The starting design is a helical minibinder of 91 residues that rests its first and third helices against a bacterial tail assembly chaperone.

Target sequence: MGITIKPSDLKYKYPKGVVSRDVPKFSGKPDRAPFDRDDLYEILPMLAKVMDELGRDDGSTLHLIEDLMNRDLPRSIVAREEVFDFLVGCTREIIEEQ

Starting design: NKKHLSKGEVAAIEARQKELRKQMKEYRKMIRKAADYFDPLVADLAENGRMRELSEVLNSAEYKTYQGMVETFLSLARQYLALAQILKDAQ

A model of the two together, with the target as the first chain:
Amino acid sequence: MGITIKPSDLKYKYPKGVVSRDVPKFSGKPDRAPFDRDDLYEILPMLAKVMDELGRDDGSTLHLIEDLMNRDLPRSIVAREEVFDFLVGCTREIIEEQ
Amino acid sequence: NKKHLSKGEVAAIEARQKELRKQMKEYRKMIRKAADYFDPLVADLAENGRMRELSEVLNSAEYKTYQGMVETFLSLARQYLALAQILKDAQ
């Protein structure tokens, strides 16, 4: 199941990149490239992939992931693949505790 | 190819996932406390160009412990994801 997330679905407002292209910067499995926490077009595919991995499509889960990314993601985690693992791990731990 | 799993194998995988979630929760708490201290410190030093002090923090034993906790959490999360994939493939 593929999840399409629009900027209007998001809890937070994120800047666009300096050279704006209205396309995701990556698709498929997150790679080891640095994750730009200040680029909407890097954030959208990350959130979509985390939601797909969790099998969720609800706004509450999306906003929880945004909270984790903006409030709880350690700055020492830089690679996209590590950001993905952190967000999925934290969200599963929180959701399945309930 | 999908792999067929017995009910006992599924139960064992799910029990492991429950234990992994418990461990991840404990590491998340420790990481939060360490990150609350180090992340604003590192950001402030970098933003103000205090590179000697930044290097001292990043090379400290305390910061390396923080990094180690993060790596342990990521390892646990990857193990969880691998088990989740095994269950998904068995459907």

The binder's third helix lays Phe73, Leu74 and Leu81 along the target helix bearing Phe86 and Val88. Its first helix brings basic side chains to the target's Asp72, Glu93, Glu96 and Glu97, and both helices meet the target loop around Pro74. All structures and effects on binding are a prediction model's estimates, presumably reasonable but not measured. Each mutant is made from, and compared with, the best design so far, called the incumbent.

Phe73Asn replaces a ring on the third helix that lies against the target's Phe86, Gly89 and Cys90. Computed binding falls sharply, and the complex can no longer be placed reliably. A small polar amide probably cannot cover this nonpolar patch, where glycine leaves room for a bulky partner.

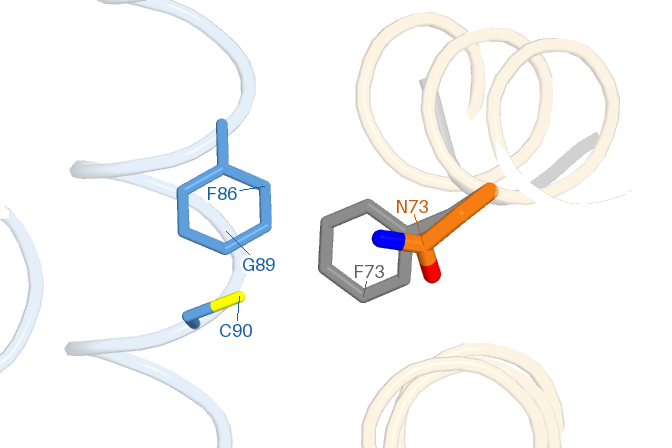
Phe73Asn, with the old side chain in gray, the new one in orange, and target residues Phe86, Gly89 and Cys90 in blue. Only one of the repeated predictions is pictured each time, with dashes for its possible hydrogen bonds; a bond that most other predictions lack is treated as absent in the text.

Lys25Arg+Glu71Arg+Phe73Leu changes the same ring, a lysine that touches target Glu93 and pairs with Glu97, and a glutamate with no lasting target contact. The mutant scores level with the incumbent and is not kept. Arg25 retains only Glu93, Leu73 only Phe86, and Arg71 finds no partner. Leucine may preserve enough nonpolar bulk, although the accompanying edits could mask a cost.

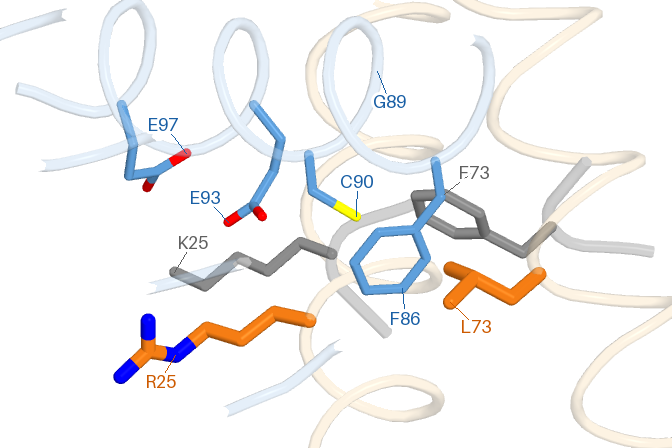
Phe73Leu and Lys25Arg beside target Phe86, Gly89, Cys90, Glu93 and Glu97.

Lys25Asn+Ala77Leu+Leu81Tyr removes that lysine and enlarges both Ala77, which grazes target Asp85 and Gly89, and Leu81, which rests on Glu53 and Val88. The predicted loss is large, and no dependable pose emerges. Crowding between the helices is plausible, but cannot be separated from the removal of the lysine's salt bridge.

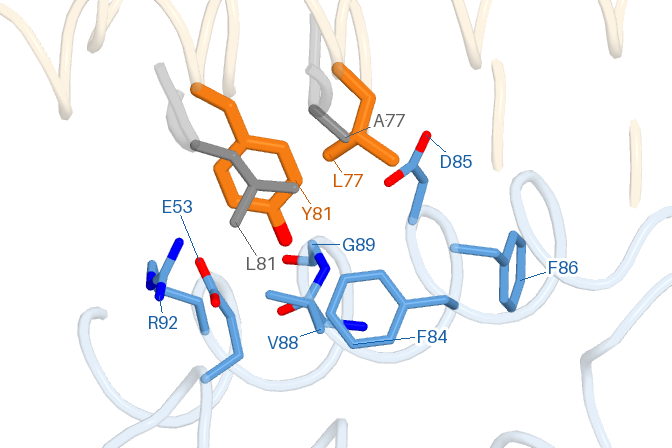
Leu81Tyr and Ala77Leu among target residues including Glu53, Asp85, Val88 and Gly89.

Arg28Lys alters a first-helix residue that lies across target Cys90 and Ile94 and forms a salt bridge with Glu93. It comes out behind in the prediction. Lysine keeps the bridge and the Cys90 contact but misses Ile94, so positive charge alone seems not to reproduce what arginine does here.

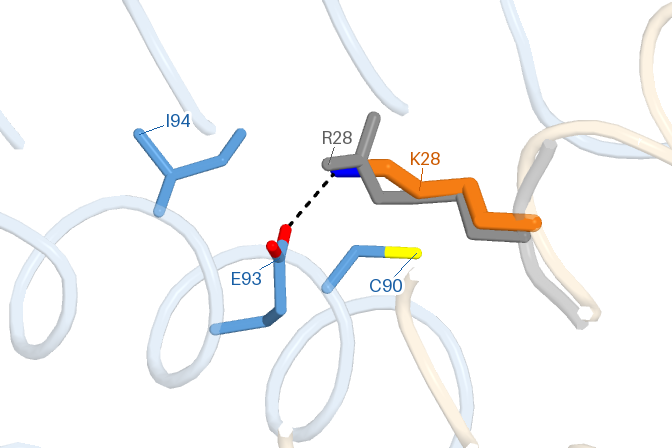
Arg28Lys with target Cys90, Glu93 and Ile94.

Leu74Val shortens a third-helix side chain seated among target Glu82, Asp85 and Phe86. The calculation strongly disfavors it and settles on no trustworthy arrangement. Valine has less reach and suits a helix less well, either of which might matter.

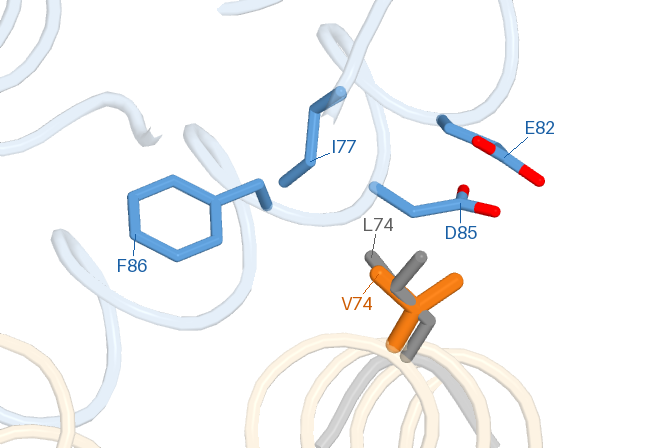
Leu74Val facing target Ile77, Glu82, Asp85 and Phe86.

Ala43Gln lengthens a first-helix residue that only brushes target Arg75. Computed binding is essentially unchanged, and the incumbent stays. Glutamine makes the same glancing contact, which suggests a position at the rim of the interface.

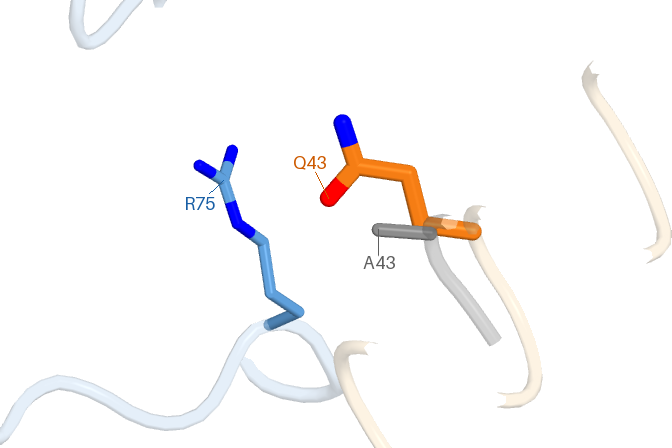
Ala43Gln near target Arg75.

Leu74Ala cuts the leucine lying against target Glu82, Asp85 and Phe86 back to a methyl group. This mutant scores far below the incumbent, with no reliable pose. Since alanine favors helices, lost packing explains both edits at this position better than a weakened helix does.

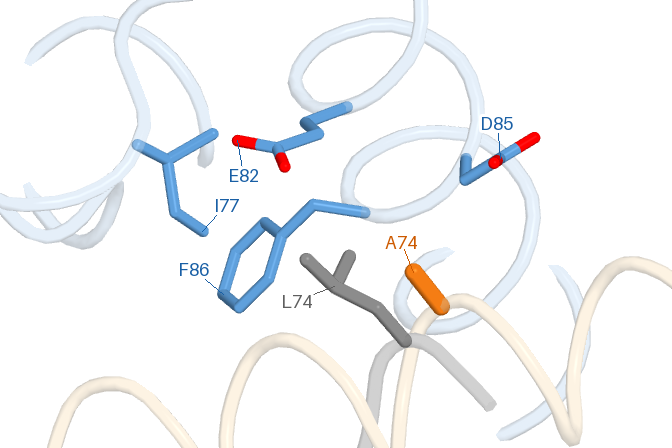
Leu74Ala facing target Ile77, Glu82, Asp85 and Phe86.

Asp39Gln changes the first-helix residue that leans on target Arg75 and hydrogen-bonds to its backbone. The result is a predicted loss. Glutamine keeps the hydrogen bond but not the packing, and a new salt bridge from binder Arg78 to target Glu82 does not compensate. A short acidic side chain may fit best beside this loop arginine.

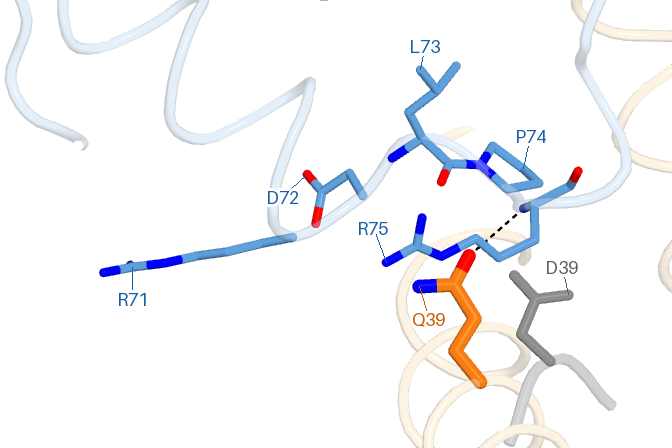
Asp39Gln beside the target stretch from Arg71 to Arg75.

Leu81Met puts an unbranched side chain where leucine meets target Glu53 and Val88. Computed binding goes up, and the mutant becomes the incumbent. Methionine lies against Asp85 and Val88, its flexibility perhaps letting it settle more closely along the target helix.

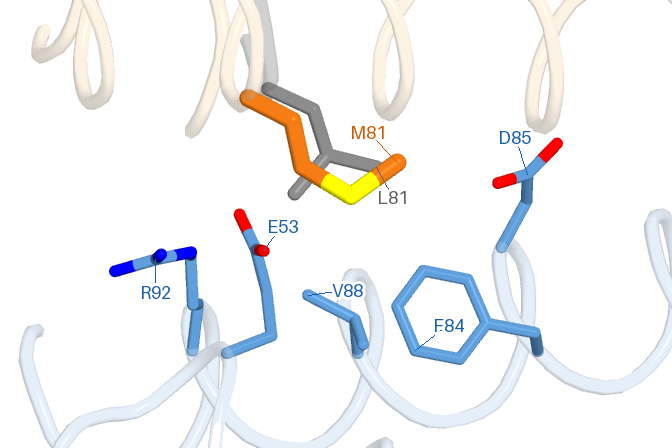
Leu81Met with target Glu53, Phe84, Asp85, Val88 and Arg92.

Arg28Met removes the charge from the residue that spans target Cys90 and Ile94 and pairs with Glu93. It comes out far behind in the prediction. Methionine holds only Cys90, and binder Ile31 loses its contact with target Pro74. A purely nonpolar side chain may be ill suited to this partly charged site.

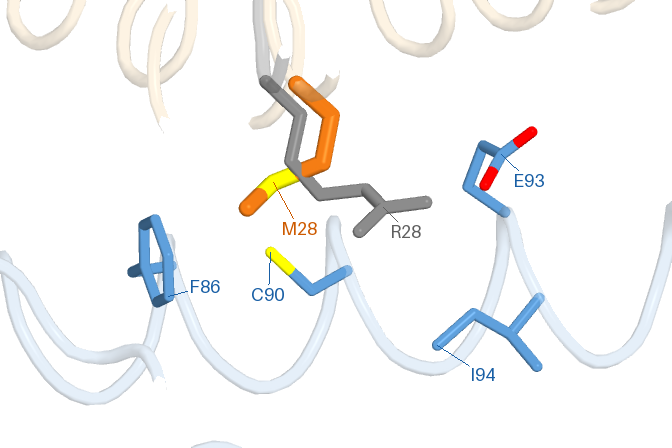
Arg28Met with target Phe86, Cys90, Glu93 and Ile94.

Tyr80Asp replaces a third-helix ring that rests on target Arg92 and hydrogen-bonds to Glu96. The calculation favors the edit, which is carried forward with Leu81Met. Asp80 forms a salt bridge with Arg92, and binder Arg21 now touches that arginine too, despite their like charges. The ion pair probably outweighs the ring's contacts and may ease the repulsion between the arginines.

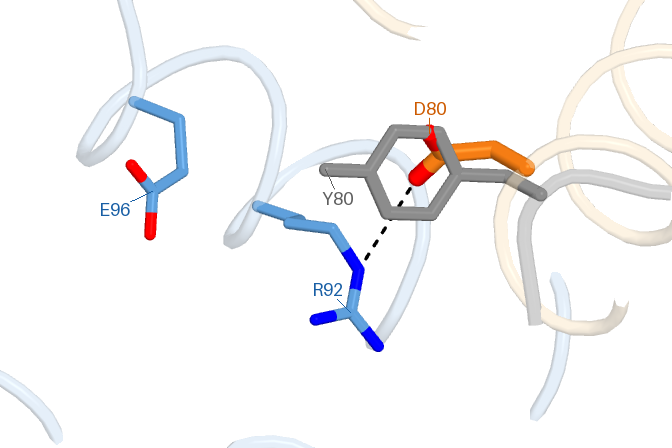
Tyr80Asp opposite target Arg92 and Glu96.

Asp39Trp+Arg78Leu+Met81Glu alters the aspartate at target Arg75, the arginine paired with Asp85, and the methionine, which in this incumbent touches Glu53, Asp85 and Val88. Computed binding drops steeply. Trp39 meets Arg75 without the backbone hydrogen bond, Leu78 scarcely reaches Asp85, and Glu81 only skims Val88 and Arg92. Removing a positive charge and adding a negative one near an acidic surface probably hurts, though no edit can be blamed alone.

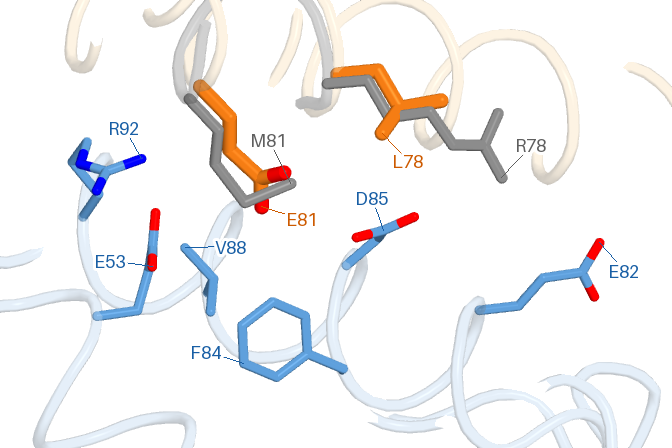
Met81Glu and Arg78Leu among target residues including Glu53, Glu82, Asp85, Val88 and Arg92.

Asp39Tyr+Asp80Gln+Ala84Trp replaces the aspartates that engage target Arg75 and Arg92, along with an alanine just within reach of Arg92. A large predicted loss follows. Tyr39 shifts to target Arg37 and Leu73, Gln80 has no stable partner, and Trp84 lies on Arg92 and Glu96. The new aromatic contacts apparently do not make up for what the aspartates provide.

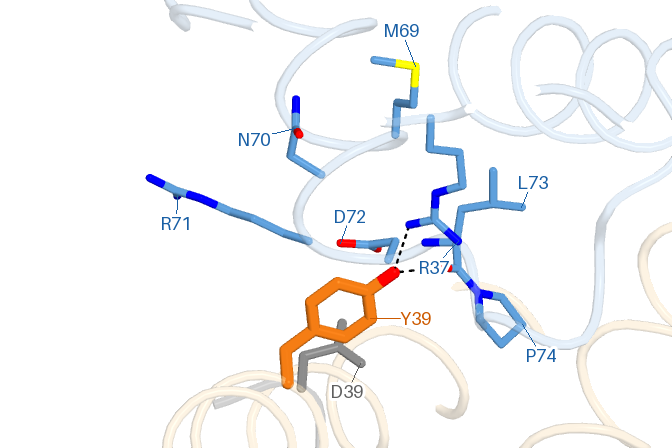
Asp39Tyr, with the old binder laid onto the new pose, near target Arg37 and Met69 through Pro74.

Arg28Glu reverses the charge of the residue that covers target Cys90 and Ile94 and bridges to Glu93. The prediction is about even, and arginine is retained. Glutamate touches Cys90 and sits close to the like-charged Glu93. The contacts do not explain why this is tolerated when lysine and methionine, tried on earlier incumbents, are not.

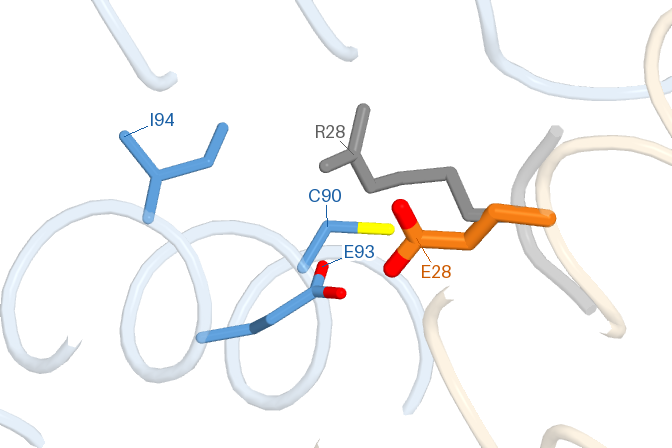
Arg28Glu with target Cys90, Glu93 and Ile94.

Val70Ile adds a carbon to a third-helix residue that now touches target Ile77. It scores alongside the incumbent and is set aside. Isoleucine reaches Pro74 as well, but binder Tyr66 loses target Ser76 and binder Glu71 approaches target Glu82, so the effects may cancel.

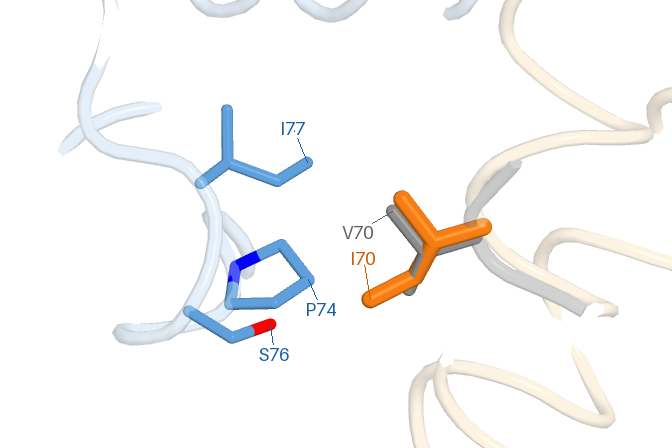
Val70Ile against target Pro74, Ser76 and Ile77.

Glu26Val+Tyr66Phe+Val70Ile combines that edit with changes to a glutamate lacking any steady target contact and to the tyrosine resting on target Pro74 and Ser76. This mutant comes out ahead in the prediction and becomes the incumbent. Phe66 and Ile70 both meet Pro74, Ile70 keeps Ile77, and binder Gln67 gains a hydrogen bond to Ser76. A more nonpolar surface may fit the proline better. Because Val70Ile alone is neutral, the gain seems to need at least one of the other edits.

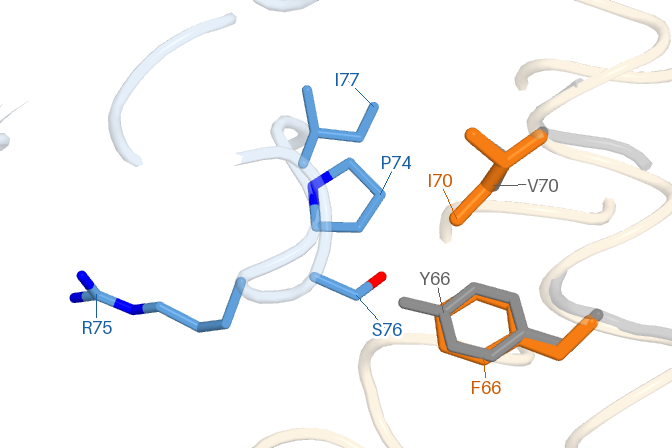
Val70Ile and Tyr66Phe at the target loop from Pro74 to Ile77.

Arg21Tyr+Arg32Lys+Arg78Asn replaces the arginine lying along target Arg92, Glu93 and Glu96, and those paired with Asp72 and Asp85. Computed binding holds steady, so the incumbent stands. Tyr21 keeps the same neighbors, Lys32 touches Asp72 and hydrogen-bonds to the backbone of target Arg71, and Asn78 hydrogen-bonds to Asp85. These bonds, with less repulsion near Arg92, may offset the lost salt bridges.

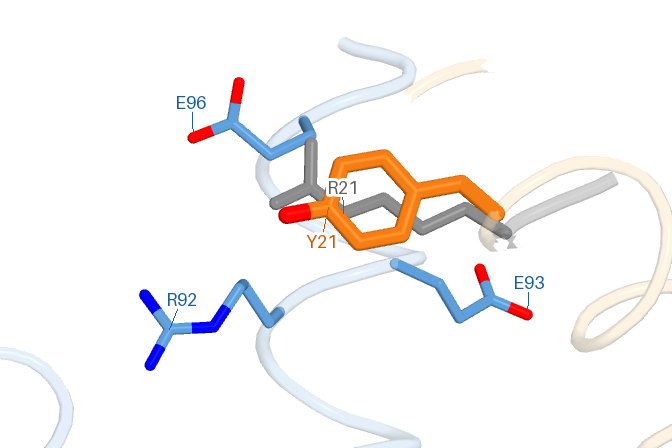
Arg21Tyr alongside target Arg92, Glu93 and Glu96.

The best design overall is Glu26Val+Tyr66Phe+Val70Ile+Tyr80Asp+Leu81Met, whose computed binding is far above that of the start and whose interface is modelled with confidence.

Final design: NKKHLSKGEVAAIEARQKELRKQMKVYRKMIRKAADYFDPLVADLAENGRMRELSEVLNSAEYKTFQGMIETFLSLARQDMALAQILKDAQ

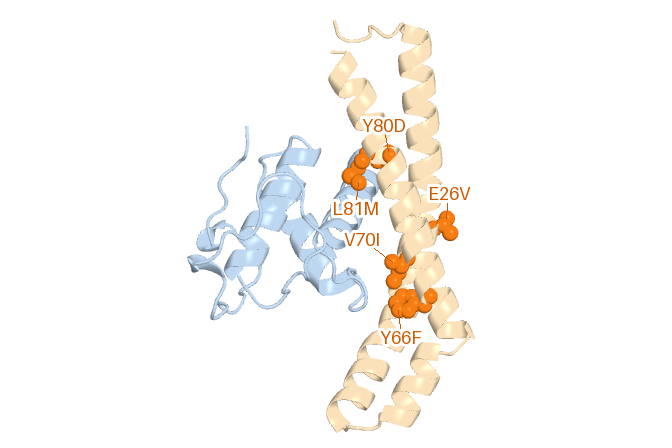
The final complex, with the target in pale blue, the binder in pale orange, and side chains that differ from the start as orange spheres.

Against this target, the predictions favor a nonpolar core on the binder's third helix: phenylalanine, or possibly leucine, at position 73 near target Phe86, leucine at 74, and a flexible methionine at 81 against Val88. Around that core they favor aspartate at 80 opposite target Arg92 and at 39 beside Arg75. The target's Pro74 suits binder Phe66 and Ile70, a pairing tested only together with Val26. Arginine remains a sound choice at 28, although glutamate fares similarly, and the salt bridges from binder positions 25, 32 and 78 appear replaceable in the combinations tried.

The predictions disfavor a small polar residue at binder position 73, shorter side chains at 74, lysine or methionine at 28, and glutamine at 39. Added bulk at 77 and 81, an acid at 81 and aromatic rings at 39 also warrant caution, though each is seen only alongside other edits.